# Substitutions in a nanobody against a histidine kinase domain

The target was a protein from unclassified Bdellovibrionales containing a signal transduction histidine kinase subgroup 2 dimerisation and phosphoacceptor domain; the sequence may represent only one domain. Its site was a helical surface mixing polar, charged and hydrophobic side chains.

Target sequence: MNKEFEDYILAEREFLHDISNHLVVISGMTSFVQSKLEENQSIDPKYLEKLGKAVKACEKLSQAVIERRSKIKSIQ

Starting nanobody: QVQLVETGGGLVQAGGSLRLSCAASGSTFSTKAMGWFRQAPGKEREFVATISRTEIVTYYADSVKGRFTISRDNGKNMVYLQMHSLKPEDTAIYYCAAAYGLALDNEGLYYYWGQGTQVTVSS

This is the structural model for those sequences.
């Protein structure tokens, strides 16, 4: 493999890593807030449902990133 | 607050199987990502496997991929690690851990930890 291709692969891995970090933060903050709202407070169930949908979307994106990272790793 | 208790460790021959269980008590288990970590004598604790709160994401350390399976039962507040094709290098104390959401292999994001269960794989 030439250096230009290797640089491209490194850039793709860094990009996927950055996306993964953001998804971890979004999922964590949303799940934390949902956890606190569910413990000792009454809240409209539709608000909790929306938080759950946001987390589920983050998890689907994270799974796609993991699969792409695995594919890139196998090219080496 | 979440409290975690691991069970199922023991002595097993190389090539054998074990299933570890982690019972979670306390509130809001269903909002937590769950993970397994392990620490062999004289080594740093290392990531083994994680499962997201919705089960959509499962992620494994390369050294165990294909041999270990993480699962959860939110109705029973349980997390499992099914281990197959065990090797002597799998010998370690195995810890169950919980995070407030996706943490993947980021050990520092797991805030709740069990006391661990010993797995010993003889050759």
């Amino acid at each position: 493999m030439n250096k230009e291709f290797e640089d491209y692969i490194l850039a793709e891995r860094e990009f996927l890593h950055d996306i993964s970090n953001h998804l971890v933060v979004i999922s964590g903050m949303t799940s934390f807030v949902q956890s606190k709202l569910e413990e000792n407070q009454s809240i409209d169930p539709k608000y909790l449902e929306k938080l759950g949908k946001a987390v589920k979307a983050c998890e689907k994106l994270s799974q796609a990133v993991i699969e792409r990272r695995s594919k890139i790793k196998s090219i080496q | 607050q979440v409290q975690l208790v691991e069970t199922g460790g023991g002595l097993v021959q190389a090539g054998g199987s074990l299933r570890l269980s982690c019972a979670a008590s306390g509130s809001t288990f269903s909002t937590k990502a769950m993970g397994w970590f392990r620490q062999a004598p004289g080594k740093e604790r290392e990531f083994v496997a994680t499962i997201s709160r919705t089960e959509i994401v499962t992620y494994y350390a390369d050294s165990v991929k294909g041999r270990f399976t993480i699962s959860r039962d939110n109705g029973k507040n349980m997390v499992y690690l099914q281990m197959h094709s065990l090797k002597p290098e799998d010998t370690a104390i195995y810890y169950c851990a919980a995070a407030y959401g996706l943490a993947l292999d980021n050990e520092g994001l797991y805030y709740y930890w069990g006391q661990g269960t010993q797995v010993t794989v003889s050759s």

All structures and binding changes came from a prediction model, and none was measured. Numbering is sequential along each chain, and residues belong to the binder unless marked as the target's. In each round, a script made two substitutions in the working design, the best so far.

## Round 1: Thr54 to Ser, Val57 to Thr

In the CDR2 loop, Thr54 had hydrogen-bonded to target Glu59, while Val57 lay against target Glu59 and Gln63. Carrying serine and threonine there, the binder was predicted to attach far less firmly. No reliable structure emerged to explain why, and the pair was dropped.

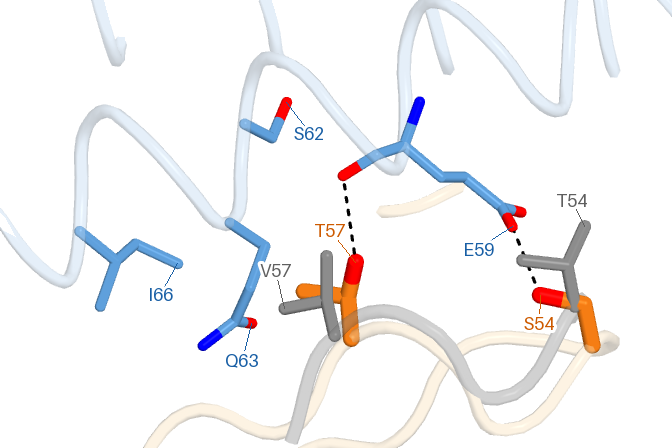
Thr54 to Ser and Val57 to Thr, with old side chains gray, new ones orange, and target Glu59, Ser62, Gln63 and Ile66 blue. Throughout, dashed lines are the polar contacts of just the one model drawn; the description keeps to bonds found in a majority of the models.

## Round 2: Glu55 to Gly, Val57 to Thr

The same Val57 substitution accompanied glycine at Glu55, which had only grazed target Glu59. Predicted binding came out much weaker than for the working design. The binder's placement was uncertain, though glycine may have loosened CDR2.

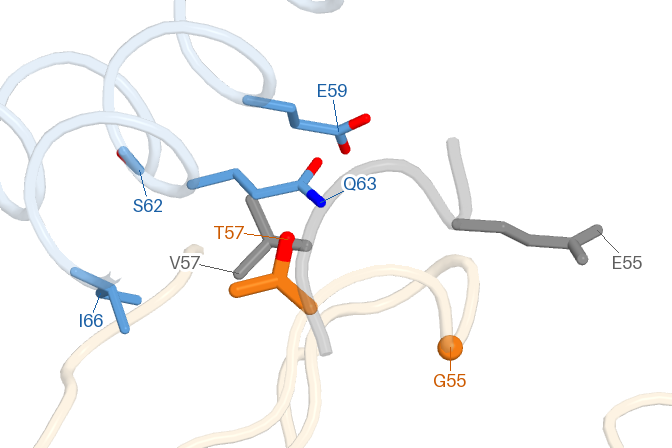
Glu55 to Gly and Val57 to Thr, with target Glu59 and Gln63.

## Round 3: Val57 to Thr, Tyr111 to Arg

Thr57 was next paired with arginine at Tyr111, a CDR3 residue without lasting target contact. The pair was computed to be strongly unfavorable, leaving no dependable contacts to interpret.

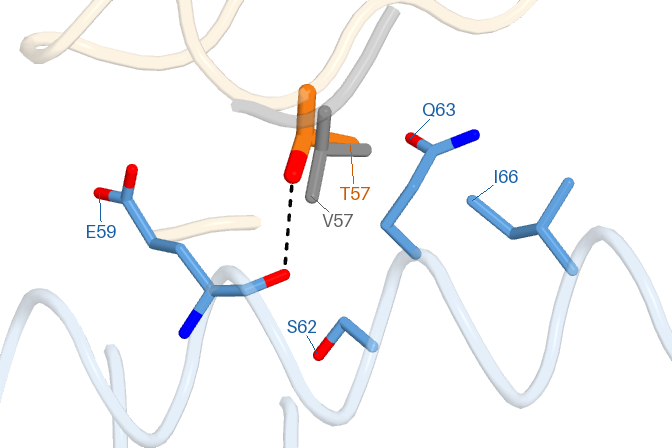
Val57 to Thr, with target Glu59, Gln63 and Ile66.

## Round 4: Lys32 to His, Val57 to Thr

Alongside Thr57, histidine replaced Lys32 in CDR1, which had brushed target Ser35. Per the model, binding moved sharply downward, with no settled complex. Suspicion fell on the recurring Thr57, which exchanged a methyl for a hydroxyl, but it was never tested alone.

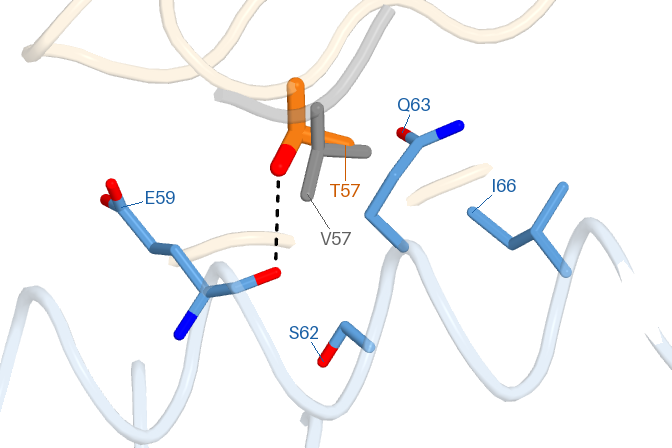
Val57 to Thr, with target Glu59, Ser62 and Gln63.

## Round 5: Ser52 to Met, Ile56 to Thr

In CDR2, Ser52 had hydrogen-bonded to target Glu59, and Ile56 had rested against target Lys56, Glu59 and Lys60. Carrying methionine and threonine, the binder was expected to attach much less firmly. It could not be placed reliably. Methionine lacks serine's hydroxyl and threonine offers less nonpolar surface than isoleucine, so either could have contributed.

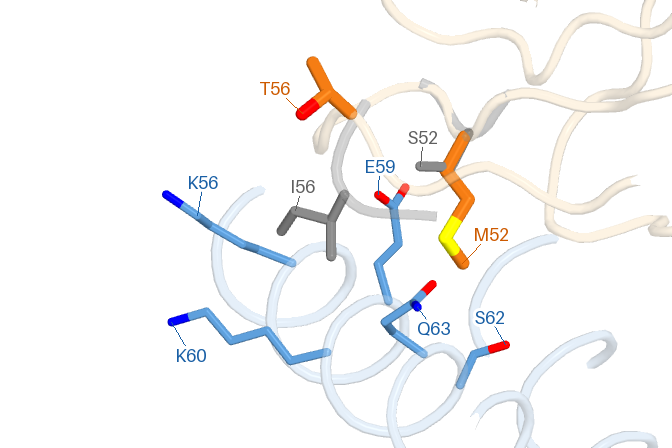
Ser52 to Met and Ile56 to Thr, overlaid on the earlier pose, with target Lys56, Glu59 and Lys60.

## Round 6: Tyr59 to His, Leu102 to Asp

Tyr59 in CDR2 had contacted target Ile66. Leu102 in CDR3 had touched target Val24 and made a backbone hydrogen bond to target Ser27. With histidine and aspartate, modelled binding came out far weaker. The geometry was unresolved, but a charge beside a hydrophobic patch was a plausible cost.

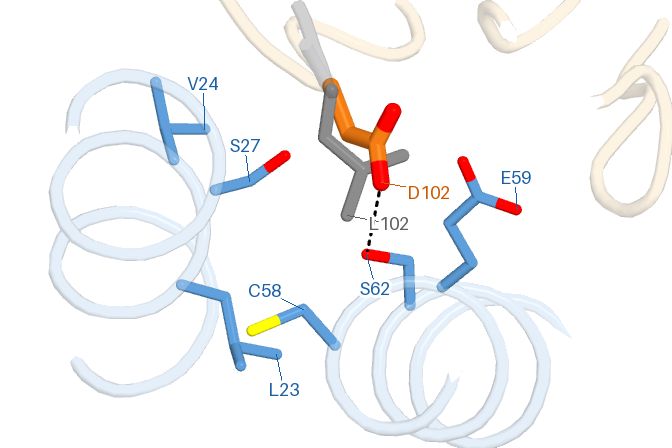
Leu102 to Asp, with target Leu23, Val24 and Ser27.

## Round 7: Ser27 to Arg, Arg53 to Phe

Ser27 in CDR1 had scarcely reached target Glu39, whereas Arg53 in CDR2 had hydrogen-bonded to target Ser31 and Gln34 and leaned on target Val55. The substitutions were predicted to be unfavorable.

Arg27 gained a salt bridge to target Glu39, but Phe53 held no stable contact, and hydrogen bonds from Thr28 to target Ser35 and from the Thr54 backbone to target Glu59 disappeared. The new ion pair apparently could not repay the lost polar network.

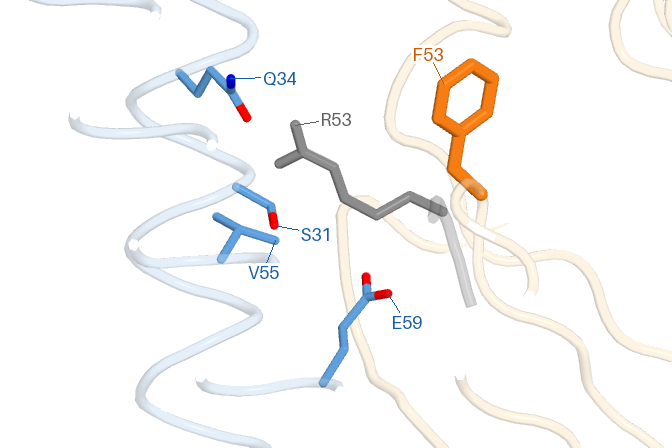
Arg53 to Phe, with target Ser31, Gln34 and Val55.

## Round 8: Lys32 to Gln, Gly101 to Glu

Lys32 had lightly touched target Ser35, and Gly101 in CDR3 had skimmed target Ser27, Gly28 and Ser31. Per the model, binding after these substitutions moved steeply downward. No trustworthy arrangement emerged; glutamate may have been too large for a place so near the helix.

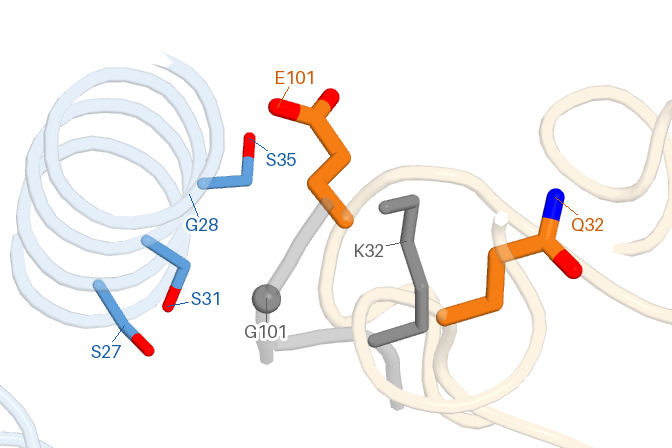
Lys32 to Gln and Gly101 to Glu, with target Gly28, Ser31 and Ser35.

## Round 9: Arg53 to Trp, Asp105 to Gly

Tryptophan replaced Arg53, the partner of target Ser31 and Gln34, and glycine replaced Asp105, which had no persistent contact from CDR3. The binder was predicted to attach less firmly.

Trp53 only grazed the target, and Gly105 stayed unengaged. Thr28 and Thr31 lost their packing against target Ser35, and Thr54 its backbone bond to target Glu59. Again, an aromatic ring seemed a poor substitute for arginine's flexible reach and hydrogen-bond donors.

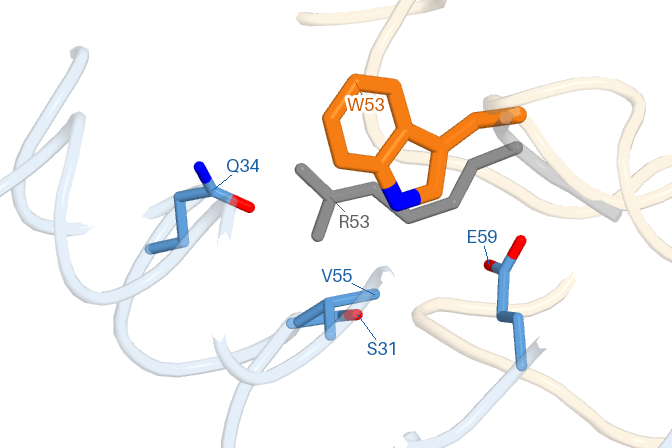
Arg53 to Trp, with target Ser31, Gln34 and Val55.

## Round 10: Thr54 to Gly, Leu102 to Phe

Thr54 had bonded to target Glu59, and Leu102 had met target Val24. With glycine and phenylalanine, computed binding came out much weaker. Without a credible complex, the missing hydroxyl and the bulkier ring both remained possible causes.

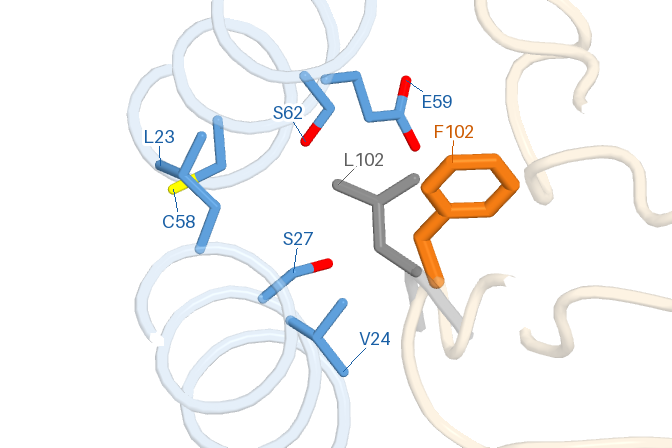
Leu102 to Phe, with target Leu23, Val24 and Cys58.

## Round 11: Thr54 to Ser, Tyr111 to Arg

Thr54 had held target Glu59 through packing and both backbone and side-chain hydrogen bonds, while Tyr111 had no regular partner. Serine and arginine together were predicted to be favorable, and entered the working design.

Ser54 kept both bonds, and the Arg53 backbone gained one to target Glu59. Removing a methyl may have let the loop settle, although Arg111, itself without steady contact, could have helped indirectly.

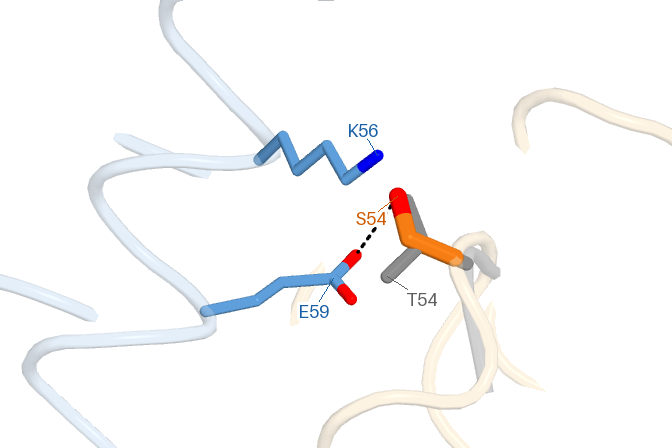
Thr54 to Ser, with target Lys56 and Glu59.

## Round 12: Glu55 to Pro, Ile56 to Val

Glu55 had brushed target Glu59, and Ile56 had covered target Lys56, Glu59 and Lys60. Per the model, binding moved far downward from the new working design. The pose was uncertain; proline may have distorted CDR2, or the shorter valine weakened its packing.

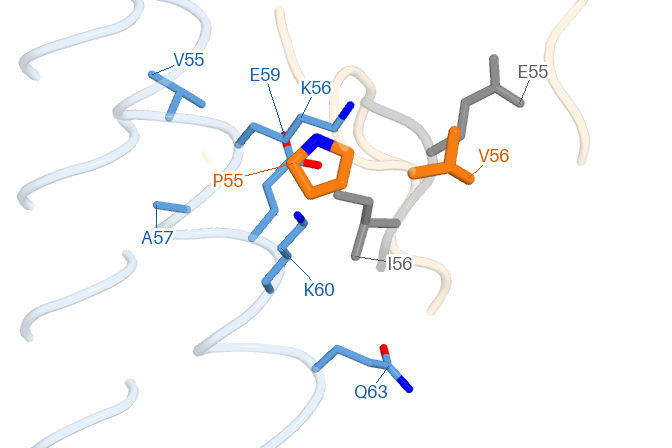
Glu55 to Pro and Ile56 to Val, overlaid on the earlier pose, with target Lys56, Glu59 and Lys60.

## Round 13: Thr31 to Val, Leu102 to Tyr

Thr31 in CDR1 had lain against target Gln34 and Ser35, and Leu102 against target Val24, Ser27 and Glu59. Carrying valine and tyrosine, the binder was expected to attach far less firmly. No clear binding mode emerged. As in round 10, a ring at position 102 may have fitted poorly.

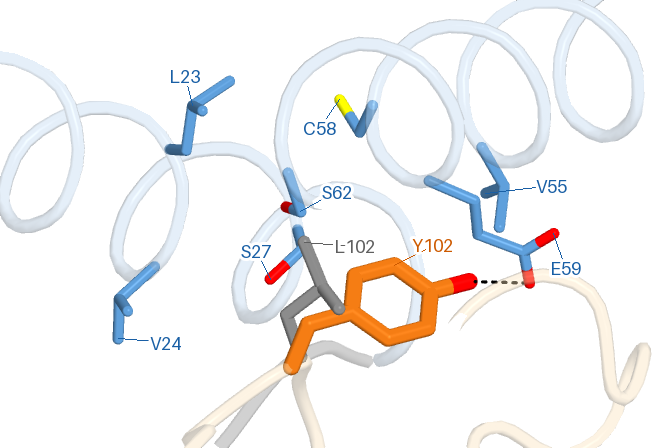
Leu102 to Tyr, with target Val24, Ser27 and Glu59.

## Round 14: Lys32 to His, Val57 to Thr

The pair from round 4 returned, with Lys32 still grazing target Ser35 and Val57 against target Glu59 and Gln63. Predicted binding came out stronger than for the working design, and both substitutions were kept.

Thr57 hydrogen-bonded to the backbone of target Glu59, while His32 made no lasting contact. Gly101 gained a backbone bond to target Ser31, Tyr100 reached target Gly28, and Leu102 shifted its packing from target Ser27 and Glu59 to target Leu23. Arg53 lost its new backbone bond. The contrast with round 4 suggested that the pair's effect depended on Ser54, Arg111 or both.

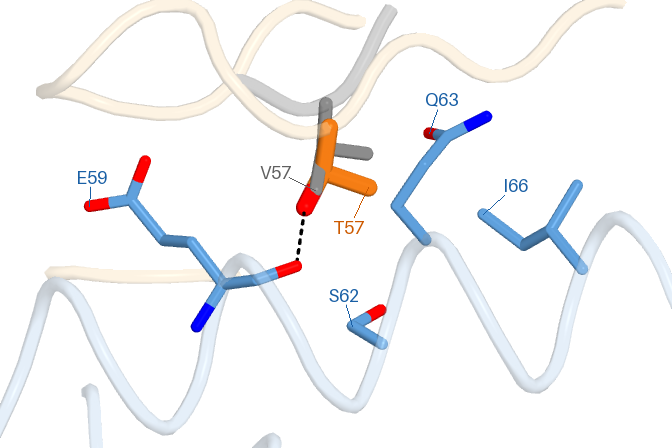
Val57 to Thr, with target Glu59 and Gln63.

## Round 15: Thr31 to Lys, Glu55 to Thr

Thr31 had contacted target Gln34 and Ser35, while Glu55 had barely met target Glu59. Lysine and threonine were computed to be highly unfavorable. Long, charged lysine might have crowded the helix, but there was no reliable structure to check.

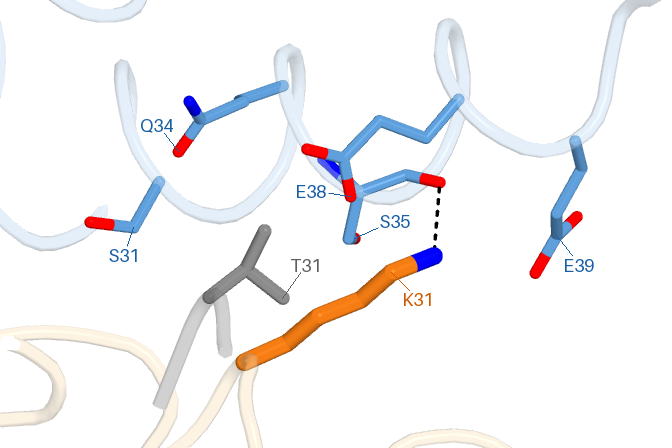
Thr31 to Lys, with target Gln34, Ser35 and Glu38.

## Round 16: Thr57 to Ser, Ala103 to Ile

Thr57 had bonded to the backbone of target Glu59, and Ala103 in CDR3 had skimmed target Val24. Per the model, binding moved sharply downward, with no secure placement. Serine retained a hydroxyl, so the lost methyl or isoleucine's added bulk seemed likelier causes.

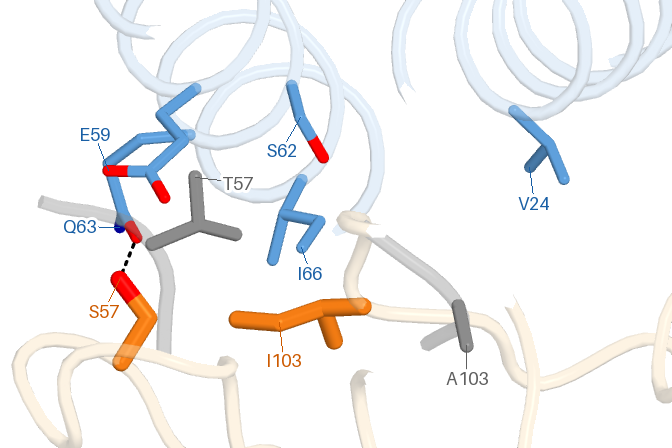
Thr57 to Ser and Ala103 to Ile, with target Val24 and Glu59.

## Round 17: Ser52 to Arg, Leu102 to Thr

Ser52 had hydrogen-bonded to target Glu59, and Leu102 had nestled against target Leu23 and Ser62. Carrying arginine and threonine, the binder was predicted to attach much less firmly. Its contacts could not be assigned. Despite a complementary charge, arginine may have lacked room, while threonine offered less hydrophobic reach than leucine.

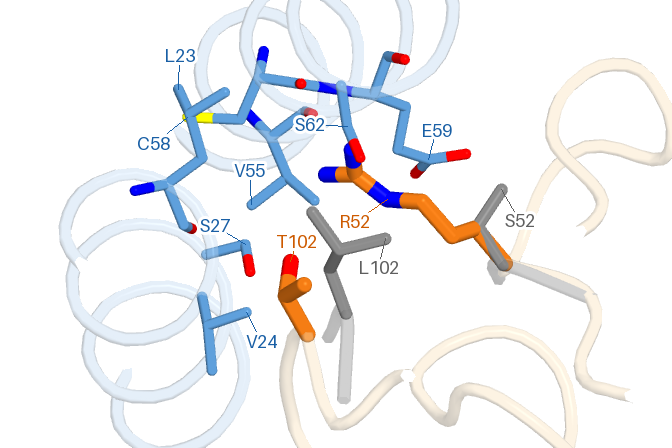
Ser52 to Arg and Leu102 to Thr, overlaid on the earlier pose, with target Leu23, Glu59 and Ser62.

## Round 18: Tyr100 to Asn, Asn106 to Leu

In CDR3, Tyr100 had spread across target Gly28, Ser31, Phe32 and Ser35, while Asn106 had brushed target Val24. With asparagine and leucine, modelled binding came out far weaker. No convincing complex formed, perhaps because asparagine could not cover the surface that the ring had occupied.

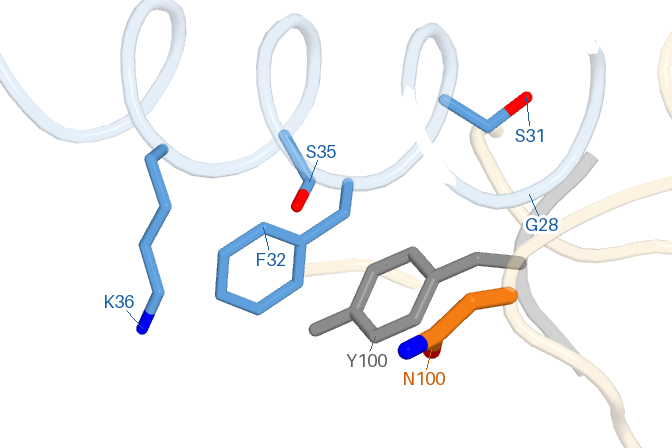
Tyr100 to Asn, with target Gly28, Ser31 and Phe32.

## Round 19: Thr57 to Val, Leu109 to Asn

Thr57, bonded to the backbone of target Glu59, reverted to valine. Leu109 in CDR3, which had grazed target Val24, became asparagine. The pair was predicted to be favorable and was retained.

Val57 traded the hydrogen bond for packing against target Glu59 and Gln63, and Asn109 remained marginal. Leu102 added contacts with target Ser27, Cys58 and Glu59. Its closer fit may explain the gain, though neither substitution could be credited alone.

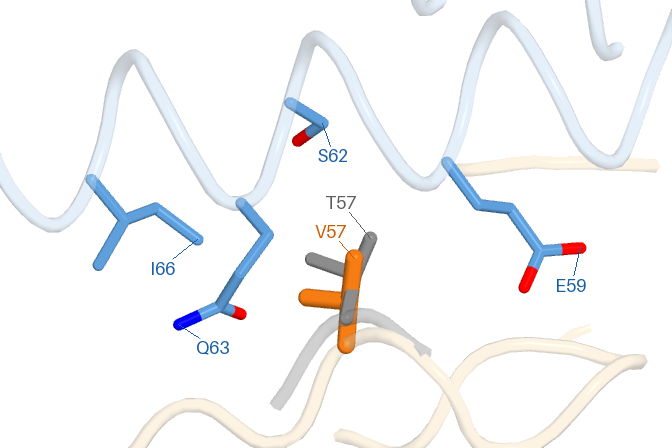
Thr57 to Val, with target Glu59 and Gln63.

## The resulting design

The best design came from round 19 and carried Lys32 to His, Thr54 to Ser, Leu109 to Asn and Tyr111 to Arg. Its predicted binding was far stronger than the starting nanobody's, with a confidently modelled interface.

Final sequence: QVQLVETGGGLVQAGGSLRLSCAASGSTFSTHAMGWFRQAPGKEREFVATISRSEIVTYYADSVKGRFTISRDNGKNMVYLQMHSLKPEDTAIYYCAAAYGLALDNEGNYRYWGQGTQVTVSS

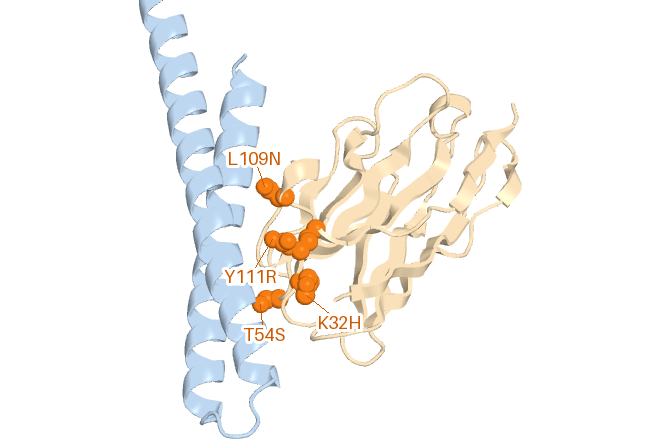
The final complex, with the target pale blue, the binder pale orange and side chains differing from the start as orange spheres.

## What this target wants from a binder

The predictions favored small hydroxyl side chains at positions 52 and 54 to hydrogen-bond with target Glu59, and Arg53 to reach target Ser31 and Gln34. Around this polar center, they favored aliphatic packing by Ile56, Val57 and Leu102, an aromatic Tyr100 against target Phe32, and a compact Gly101. Position 57 also accepted threonine in one background. Thr28 and Thr31 against target Ser35, Tyr59 against target Ile66, Leu104 against target Val24, and a salt bridge from framework Asp62 to target Lys73 completed the interface.

The predictions disfavored variants with long side chains at 52, aromatics at 53, shorter residues at 56, added bulk at 101 or 103, or any tested replacement of Thr31, Glu55, Tyr100 or Leu102. Because substitutions came in pairs, these preferences remained inferences. The predicted gains combined conservative changes near target Glu59 with changes at the periphery, and their value depended on the rest of the binder.